Scientist: A histidine sits in a loop of the bacterial SsrA-binding protein, at a site made of loops and helices. Here are that target and a helical minibinder modelled against it.

Target: MLKEYSYGRYKKVIANRKARYQYEVVKSFEAGIVLEGSEVKSIRDGMVSFVDSFAQIKRGEIFLYNLHIAPYPFDNNPGYNPRRERKLLLHKKEIEKLTGTLAQKGLTLIPLRIYFKKDRAKVEIGLAKGKRLYDKRRKLREKAVEQEVKRTLKHKLR

Starting binder: SEEEELEEFFKKHPAYKEFFILSILDGGMEEGFKNLLRYVEAISGSENAVRALKRIYEEIKENQ

A model of the two together, with the target as the first chain:
Amino acid sequence: MLKEYSYGRYKKVIANRKARYQYEVVKSFEAGIVLEGSEVKSIRDGMVSFVDSFAQIKRGEIFLYNLHIAPYPFDNNPGYNPRRERKLLLHKKEIEKLTGTLAQKGLTLIPLRIYFKKDRAKVEIGLAKGKRLYDKRRKLREKAVEQEVKRTLKHKLR
Amino acid sequence: SEEEELEEFFKKHPAYKEFFILSILDGGMEEGFKNLLRYVEAISGSENAVRALKRIYEEIKENQ
């Protein structure tokens, strides 16, 4: 089973490479993240995308949205949503402080890195200025990429 | 055909197609096709699809 899957692509840290160019990060903090099934395996294999991901506080809890964790290749979970919302683990007092800080206009929460400490997944969350975290421009960029991919495949496949 | 086999893979695995596209958005064509080749090698069972993707990936690397 593992012979066909490329063993050794384990990554210690997966970084949101474009965050620095898209946002001014004022400060950051570490949170735990609640994962399901084999999402841990997918993260260890680097199958994570931060594109248009963000966090928000909802009813005294903090959630990470639009983080894409691709399904692990050898698991069968037909109901799995790679972009499902995921609860972040942070002390209540810290969430209360963030709620107050986020009341300032133009501040938002973005994921900066995902990594493991003692086999527990952690996410570094940045308090960042001034950018839309989720918008329809991702869909347009996706479509443009899909068209370029289609052209590339049509040119090169036989 | 190679195109039909790859399209079948995408129909079967929409999450891997999505990750492939997101990988391109995040890290460019080379990173995207590297990831796609990895998934197709692991689960498709198609030597034709793997061979075609290896060819495409190597061309993309060369043109960087």

Colleague: That histidine is the target's H68, and the binder's helix 2 lies across it. Every structure and outcome here is a computed prediction, with no laboratory measurement behind it.

Scientist: Is the L6→Q variant expected to keep, gain or lose binding?

Colleague: It is expected to lose binding. In the binder's helix 1, L6 rests against the target's L153. Glutamine still reaches it, but a polar amide is probably a poorer partner for leucine. The starting sequence remains the working design.

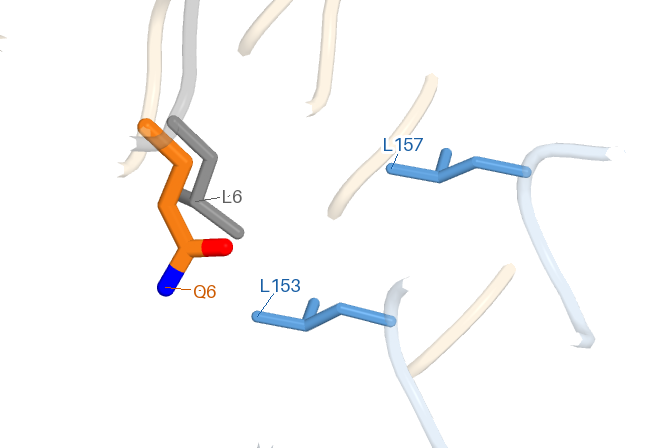
L6→Q beside target L153 and L157, with the old side chain gray, the new one orange and the target's residues blue. Dashes in these pictures mark polar contacts in a single prediction; the description keeps to bonds found in a majority of the models.

Scientist: Does I21→V make the binder bind better?

Colleague: No, predicted binding stays about the same. I21, in helix 2, lies against the target's E142, V145 and E146. Valine gives up E142 but keeps the others, so a smaller branched hydrophobe seems adequate. The change is not kept.

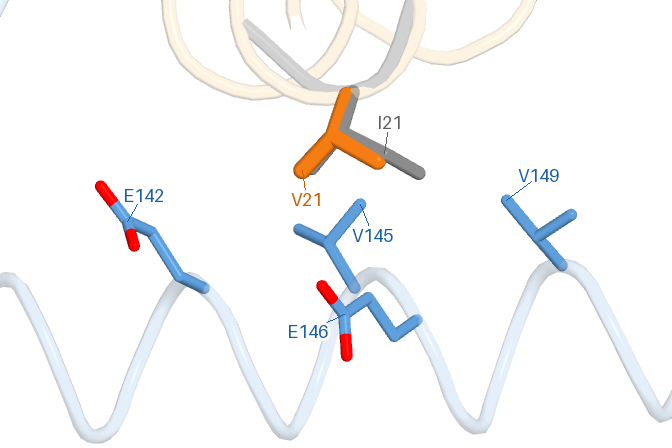
I21→V with target E142, V145, E146 and V149.

Scientist: Could E2→V/E18→D cost the binder some grip?

Colleague: No, the modelled grip stays much as before. Valine in helix 1 keeps E2's contact with target L157 but loses its hydrogen bonds to R158. In helix 2, the shorter aspartate loses E18's hydrogen bond to target H68 and salt bridge to R83. Those links look dispensable, though the paired changes could mask each other. Neither is kept.

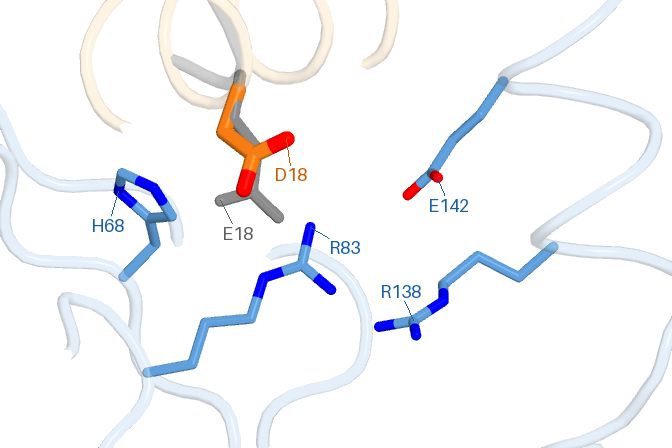
E18→D with target H68 and R83.

Scientist: What's the likely effect of E2→Q?

Colleague: Likely no real change. Like valine, glutamine stays against target L157 and lets go of R158, which suggests that this tip of the binder contributes little. The working design keeps E2.

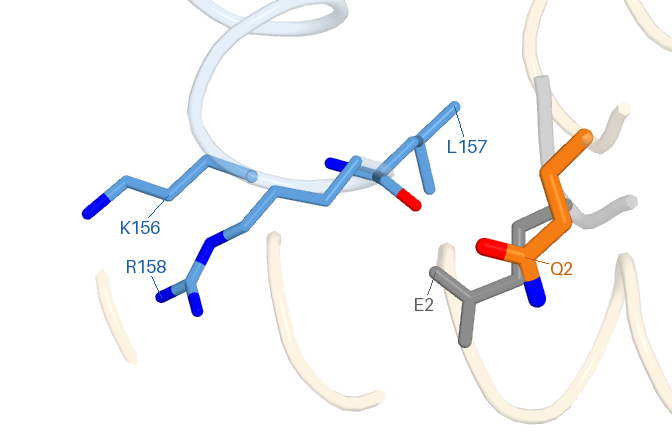
E2→Q near target K156, L157 and R158.

Scientist: Characterise the effect of E31→K.

Colleague: Neutral: predicted binding is essentially unaltered. E31, in helix 3, forms a salt bridge with target R17, and lysine puts a positive charge there instead. The flexible side chains and surrounding water may soften the repulsion. E31 stays.

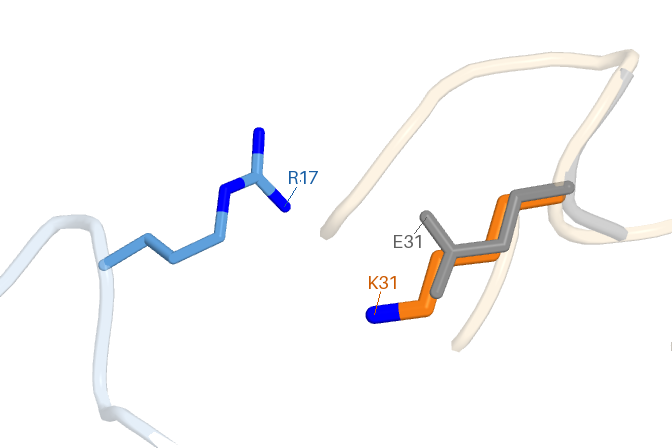
E31→K next to target R17.

Scientist: Can you tell me whether A42→P damages the interface?

Colleague: Yes, binding is predicted to suffer. A42, in helix 3, only grazes target F74, whereas proline sits against both P73 and F74. But proline lacks the backbone hydrogen that a helix needs for bonding, and the strain may outweigh the added contact. Alanine stays.

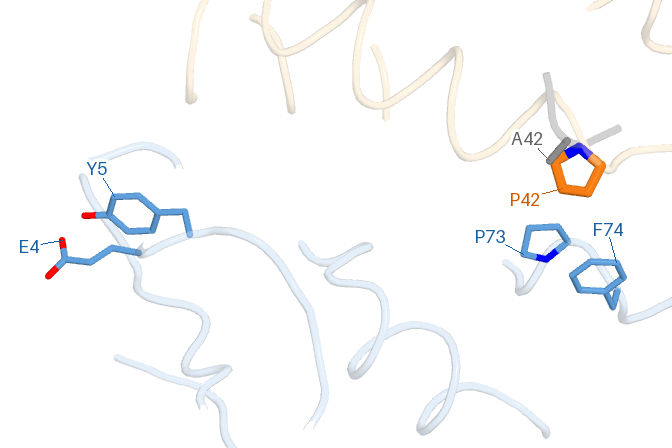
A42→P beside target P73 and F74.

Scientist: Should F19→I/I21→D keep, gain or lose binding?

Colleague: It is predicted to lose binding. Both positions are in helix 2, where F19 nestles among target M47, V48, S49, H68 and A70, and I21 meets V145 between E142 and E146. The variant has no reliable placement on the target, so its contacts are unknown. Losing the ring could hurt, as could putting an acid near glutamates, but the pair cannot separate these causes. Both changes are dropped.

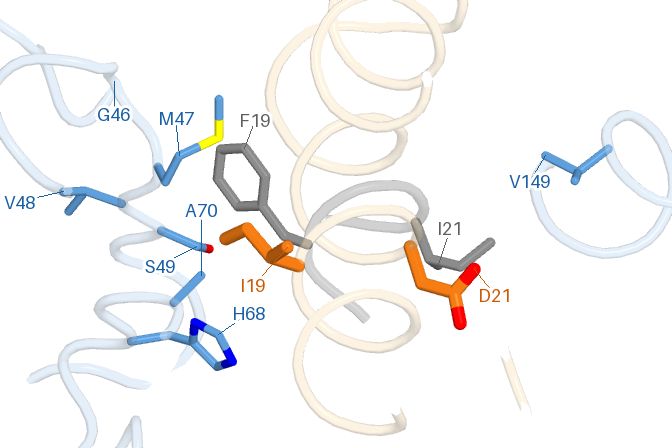
F19→I/I21→D with target M47, S49, H68, A70 and V149.

Scientist: Does M29→F improve binding?

Colleague: No, it is computed to be about the same. M29, in helix 3, leans on target E148 and T152. Phenylalanine keeps both and adds V149, so there seems to be room for a ring but little reward. Methionine stays.

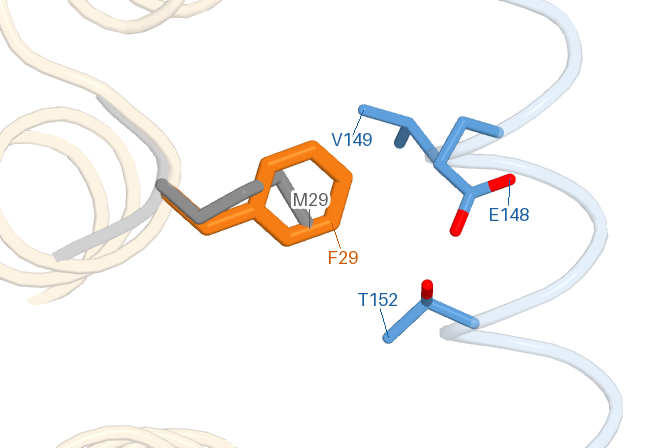
M29→F against target E148, V149 and T152.

Scientist: Could I24→V loosen the grip?

Colleague: No, the predicted grip holds. I24, in helix 2, touches target V145, and valine touches both V145 and V149. Either branched hydrophobe appears to suit these valines, and the working design is unchanged.

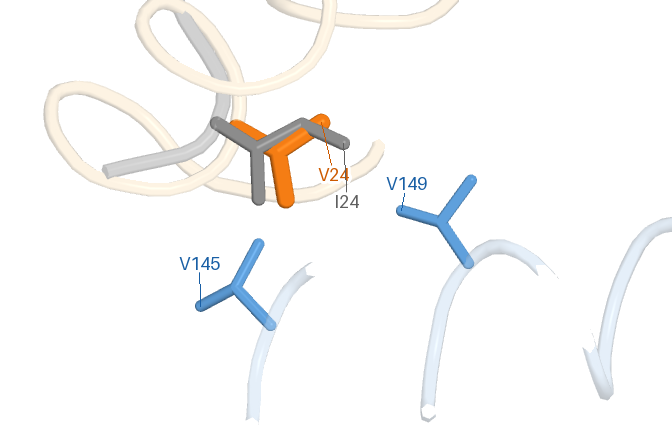
I24→V facing target V145 and V149.

Scientist: What should I expect from E3→T?

Colleague: Little difference in predicted binding. E3, in helix 1, lies against target L157, while the shorter threonine only brushes L157 and R158. That contact seems to matter little, and threonine is not adopted.

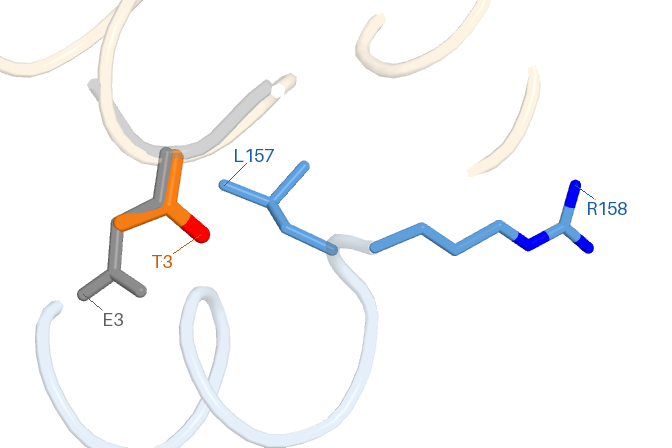
E3→T near target L157 and R158.

Scientist: How would you characterise E3→D?

Colleague: As neutral in the predictions. Aspartate keeps the charge but scarcely reaches target L157, and the binder's E2 loses a backbone hydrogen bond to target R158. Again this end seems tolerant. E3 stays.

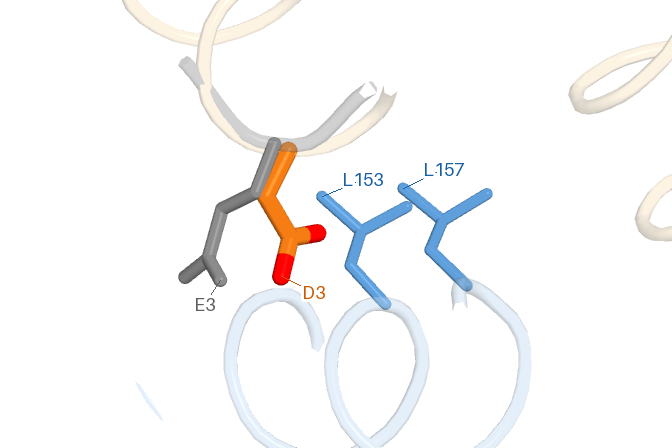
E3→D with target L153 and L157.

Scientist: Would I24→W/G27→W harm the interface?

Colleague: Yes, modelled binding suffers. W24 extends from target V145 to E148 and V149. W27, in the loop after helix 2, presses on target R17, which glycine hardly touched, and the binder's E31 loses its salt bridge there. Crowding or a stiffer loop could be responsible, but neither tryptophan can be singled out. Both are dropped.

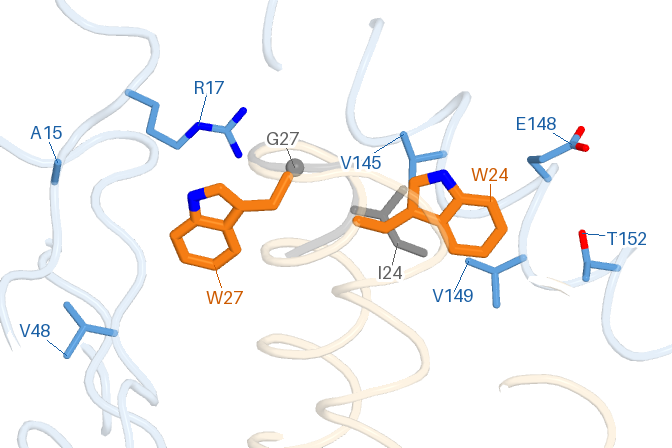
I24→W/G27→W with target R17, V145, E148 and V149.

Scientist: Is L25→K expected to keep, gain or lose binding?

Colleague: It is expected to gain binding. L25, late in helix 2, touches target R141, E142 and V145, and its backbone bonds to target K18. Lysine loses the R141 and K18 contacts, keeps E142 and V145, and forms a salt bridge with E146. It probably suits this patch because its carbon chain can cover valine while its charged tip meets glutamate. This becomes the working design.

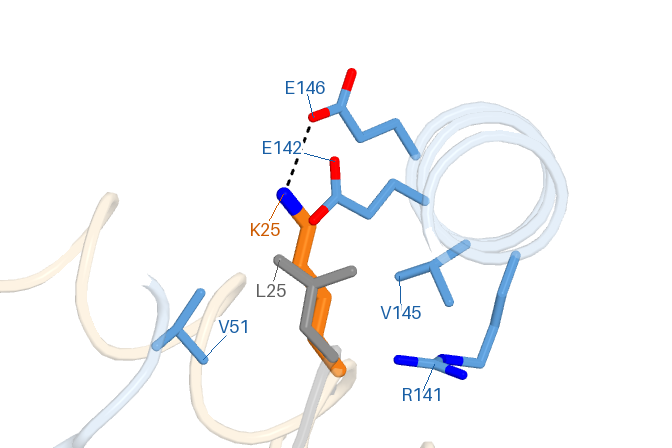
L25→K among target R141, E142, V145 and E146.

Scientist: Does F19→A make that design bind better?

Colleague: No, it is predicted to bind worse. The phenylalanine in helix 2 spans target M47, V48, S49, H68 and A70, while alanine just skims the last two. This single change suggests that filling the space between those loops matters. F19 stays.

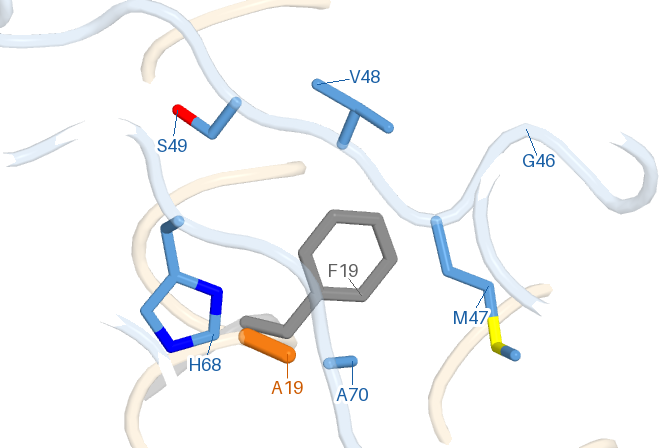
F19→A with target M47, V48, S49, H68 and A70.

Scientist: Could A15→L weaken the hold?

Colleague: Yes, the modelled hold weakens. A15, early in helix 2, sits against target P71, and leucine reaches P82 as well. The contacts don't explain the loss, though the larger side chain may fit awkwardly beside rigid prolines. Alanine stays.

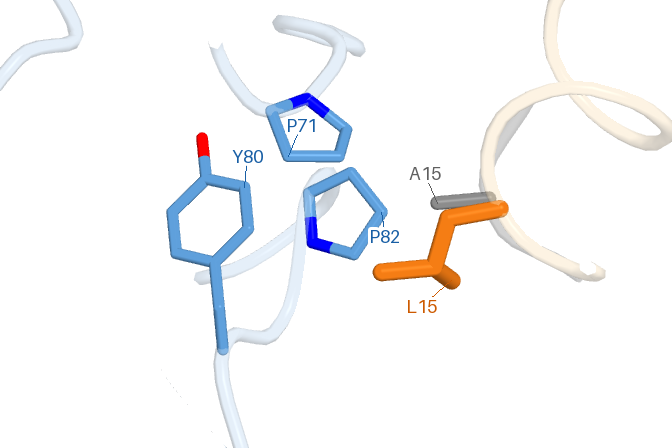
A15→L beside target P71, Y80 and P82.

Scientist: What's the likely effect of N63→L?

Colleague: A large predicted gain in binding. N63, near the end of helix 4, has no consistent contact with the target, and leucine only grazes target E148 and T152. However, the whole binder shifts. Its E2 leaves target L157 and R158, its E7 meets L157, and its K25 reaches target V51 and bonds through its backbone to K18. Leucine's own contacts can't explain so large a gain; it may steady helix 4 or favor the new placement. It joins the working design.

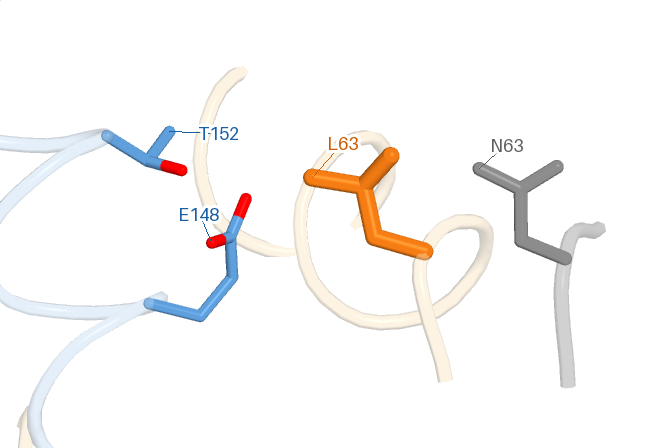
N63→L near target E148 and T152, with the old binder laid onto the new pose.

Scientist: Characterise the effect of D26→E/G32→T.

Colleague: Favorable: predicted binding improves. D26, at the end of helix 2, rests on target V51. The longer glutamate keeps that contact and hydrogen-bonds to S49 and the backbone of F50. In helix 3, G32 barely meets target D45, G46 and M47, while threonine settles against G46. The binder's F20 also gains target V149, although K25 loses its bond to target K18. Longer reach and a snugger fit are both plausible causes, so the pair shares the credit and is carried forward.

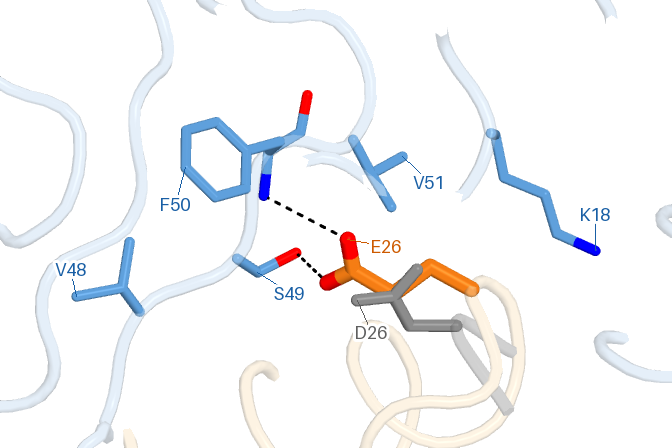
D26→E with target S49, F50 and V51.

Scientist: Can you tell me whether I21→P damages the interface?

Colleague: Yes, it is predicted to. In the working design, I21 lies against target V149, K150 and L153. Proline hardly touches V149, and the binder's K17 and F20 lose contacts with the same target helix. Since valine was tolerated earlier, distortion of helix 2 may matter as much as the lost bulk. Isoleucine stays.

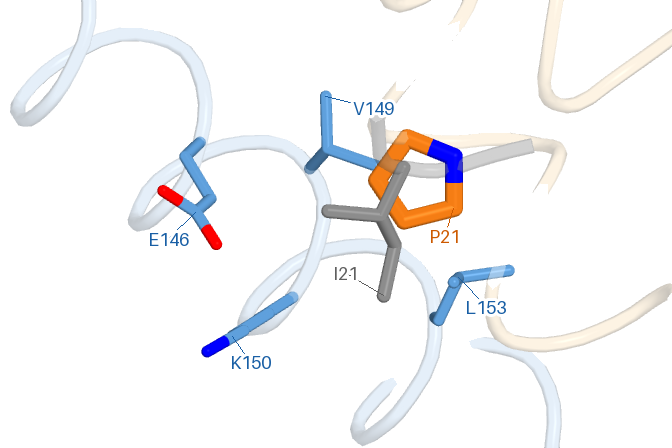
I21→P with target V149, K150 and L153.

Scientist: Which design comes out best overall?

Colleague: The one carrying L25→K/D26→E/G32→T/N63→L. It is predicted to bind far better than the start, and its interface is modelled with confidence.

Final binder: SEEEELEEFFKKHPAYKEFFILSIKEGGMEETFKNLLRYVEAISGSENAVRALKRIYEEIKELQ

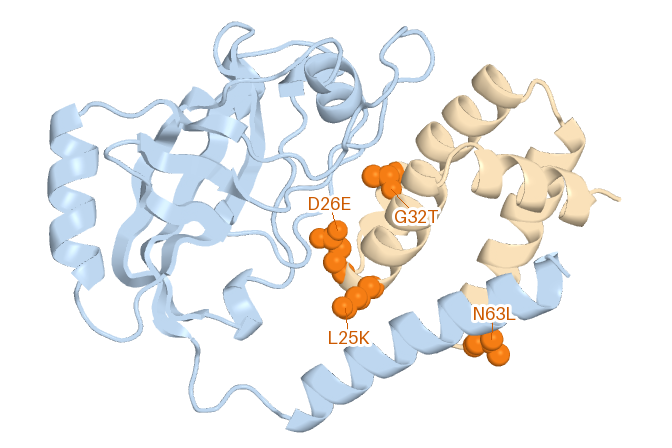
The whole final complex, with the target pale blue, the binder pale orange and the side chains that differ from the start as orange spheres.

Scientist: So what does this target want from a binder?

Colleague: The predictions favor an intact helix 2 that bridges the target's loops and its long helix. On the loop side, they favor a large hydrophobe like the binder's F19 between target M47 and H68, and a small residue at binder position 15 beside target P71. The binder's Y16, L22 and Y39 also cover these loops, though they were never varied.

Along the target's helix, the predictions favor nonpolar side chains at binder positions 6, 21 and 24, facing the stripe of V149, L153 and L157, with lysine at 25 for target E146. Leucine at binder position 63 brings the largest predicted gain, probably indirectly. Glutamate at 26, bonding to target S49 and F50, is favored together with threonine at 32.

Binder positions 2, 3, 18, 29 and 31 seem tolerant, at least in the starting pose. The predictions argue against proline in the contacting helices, glutamine at 6, shrinking F19, enlarging A15, and paired tryptophans at 24 and 27, even where the new side chain touches more of the target.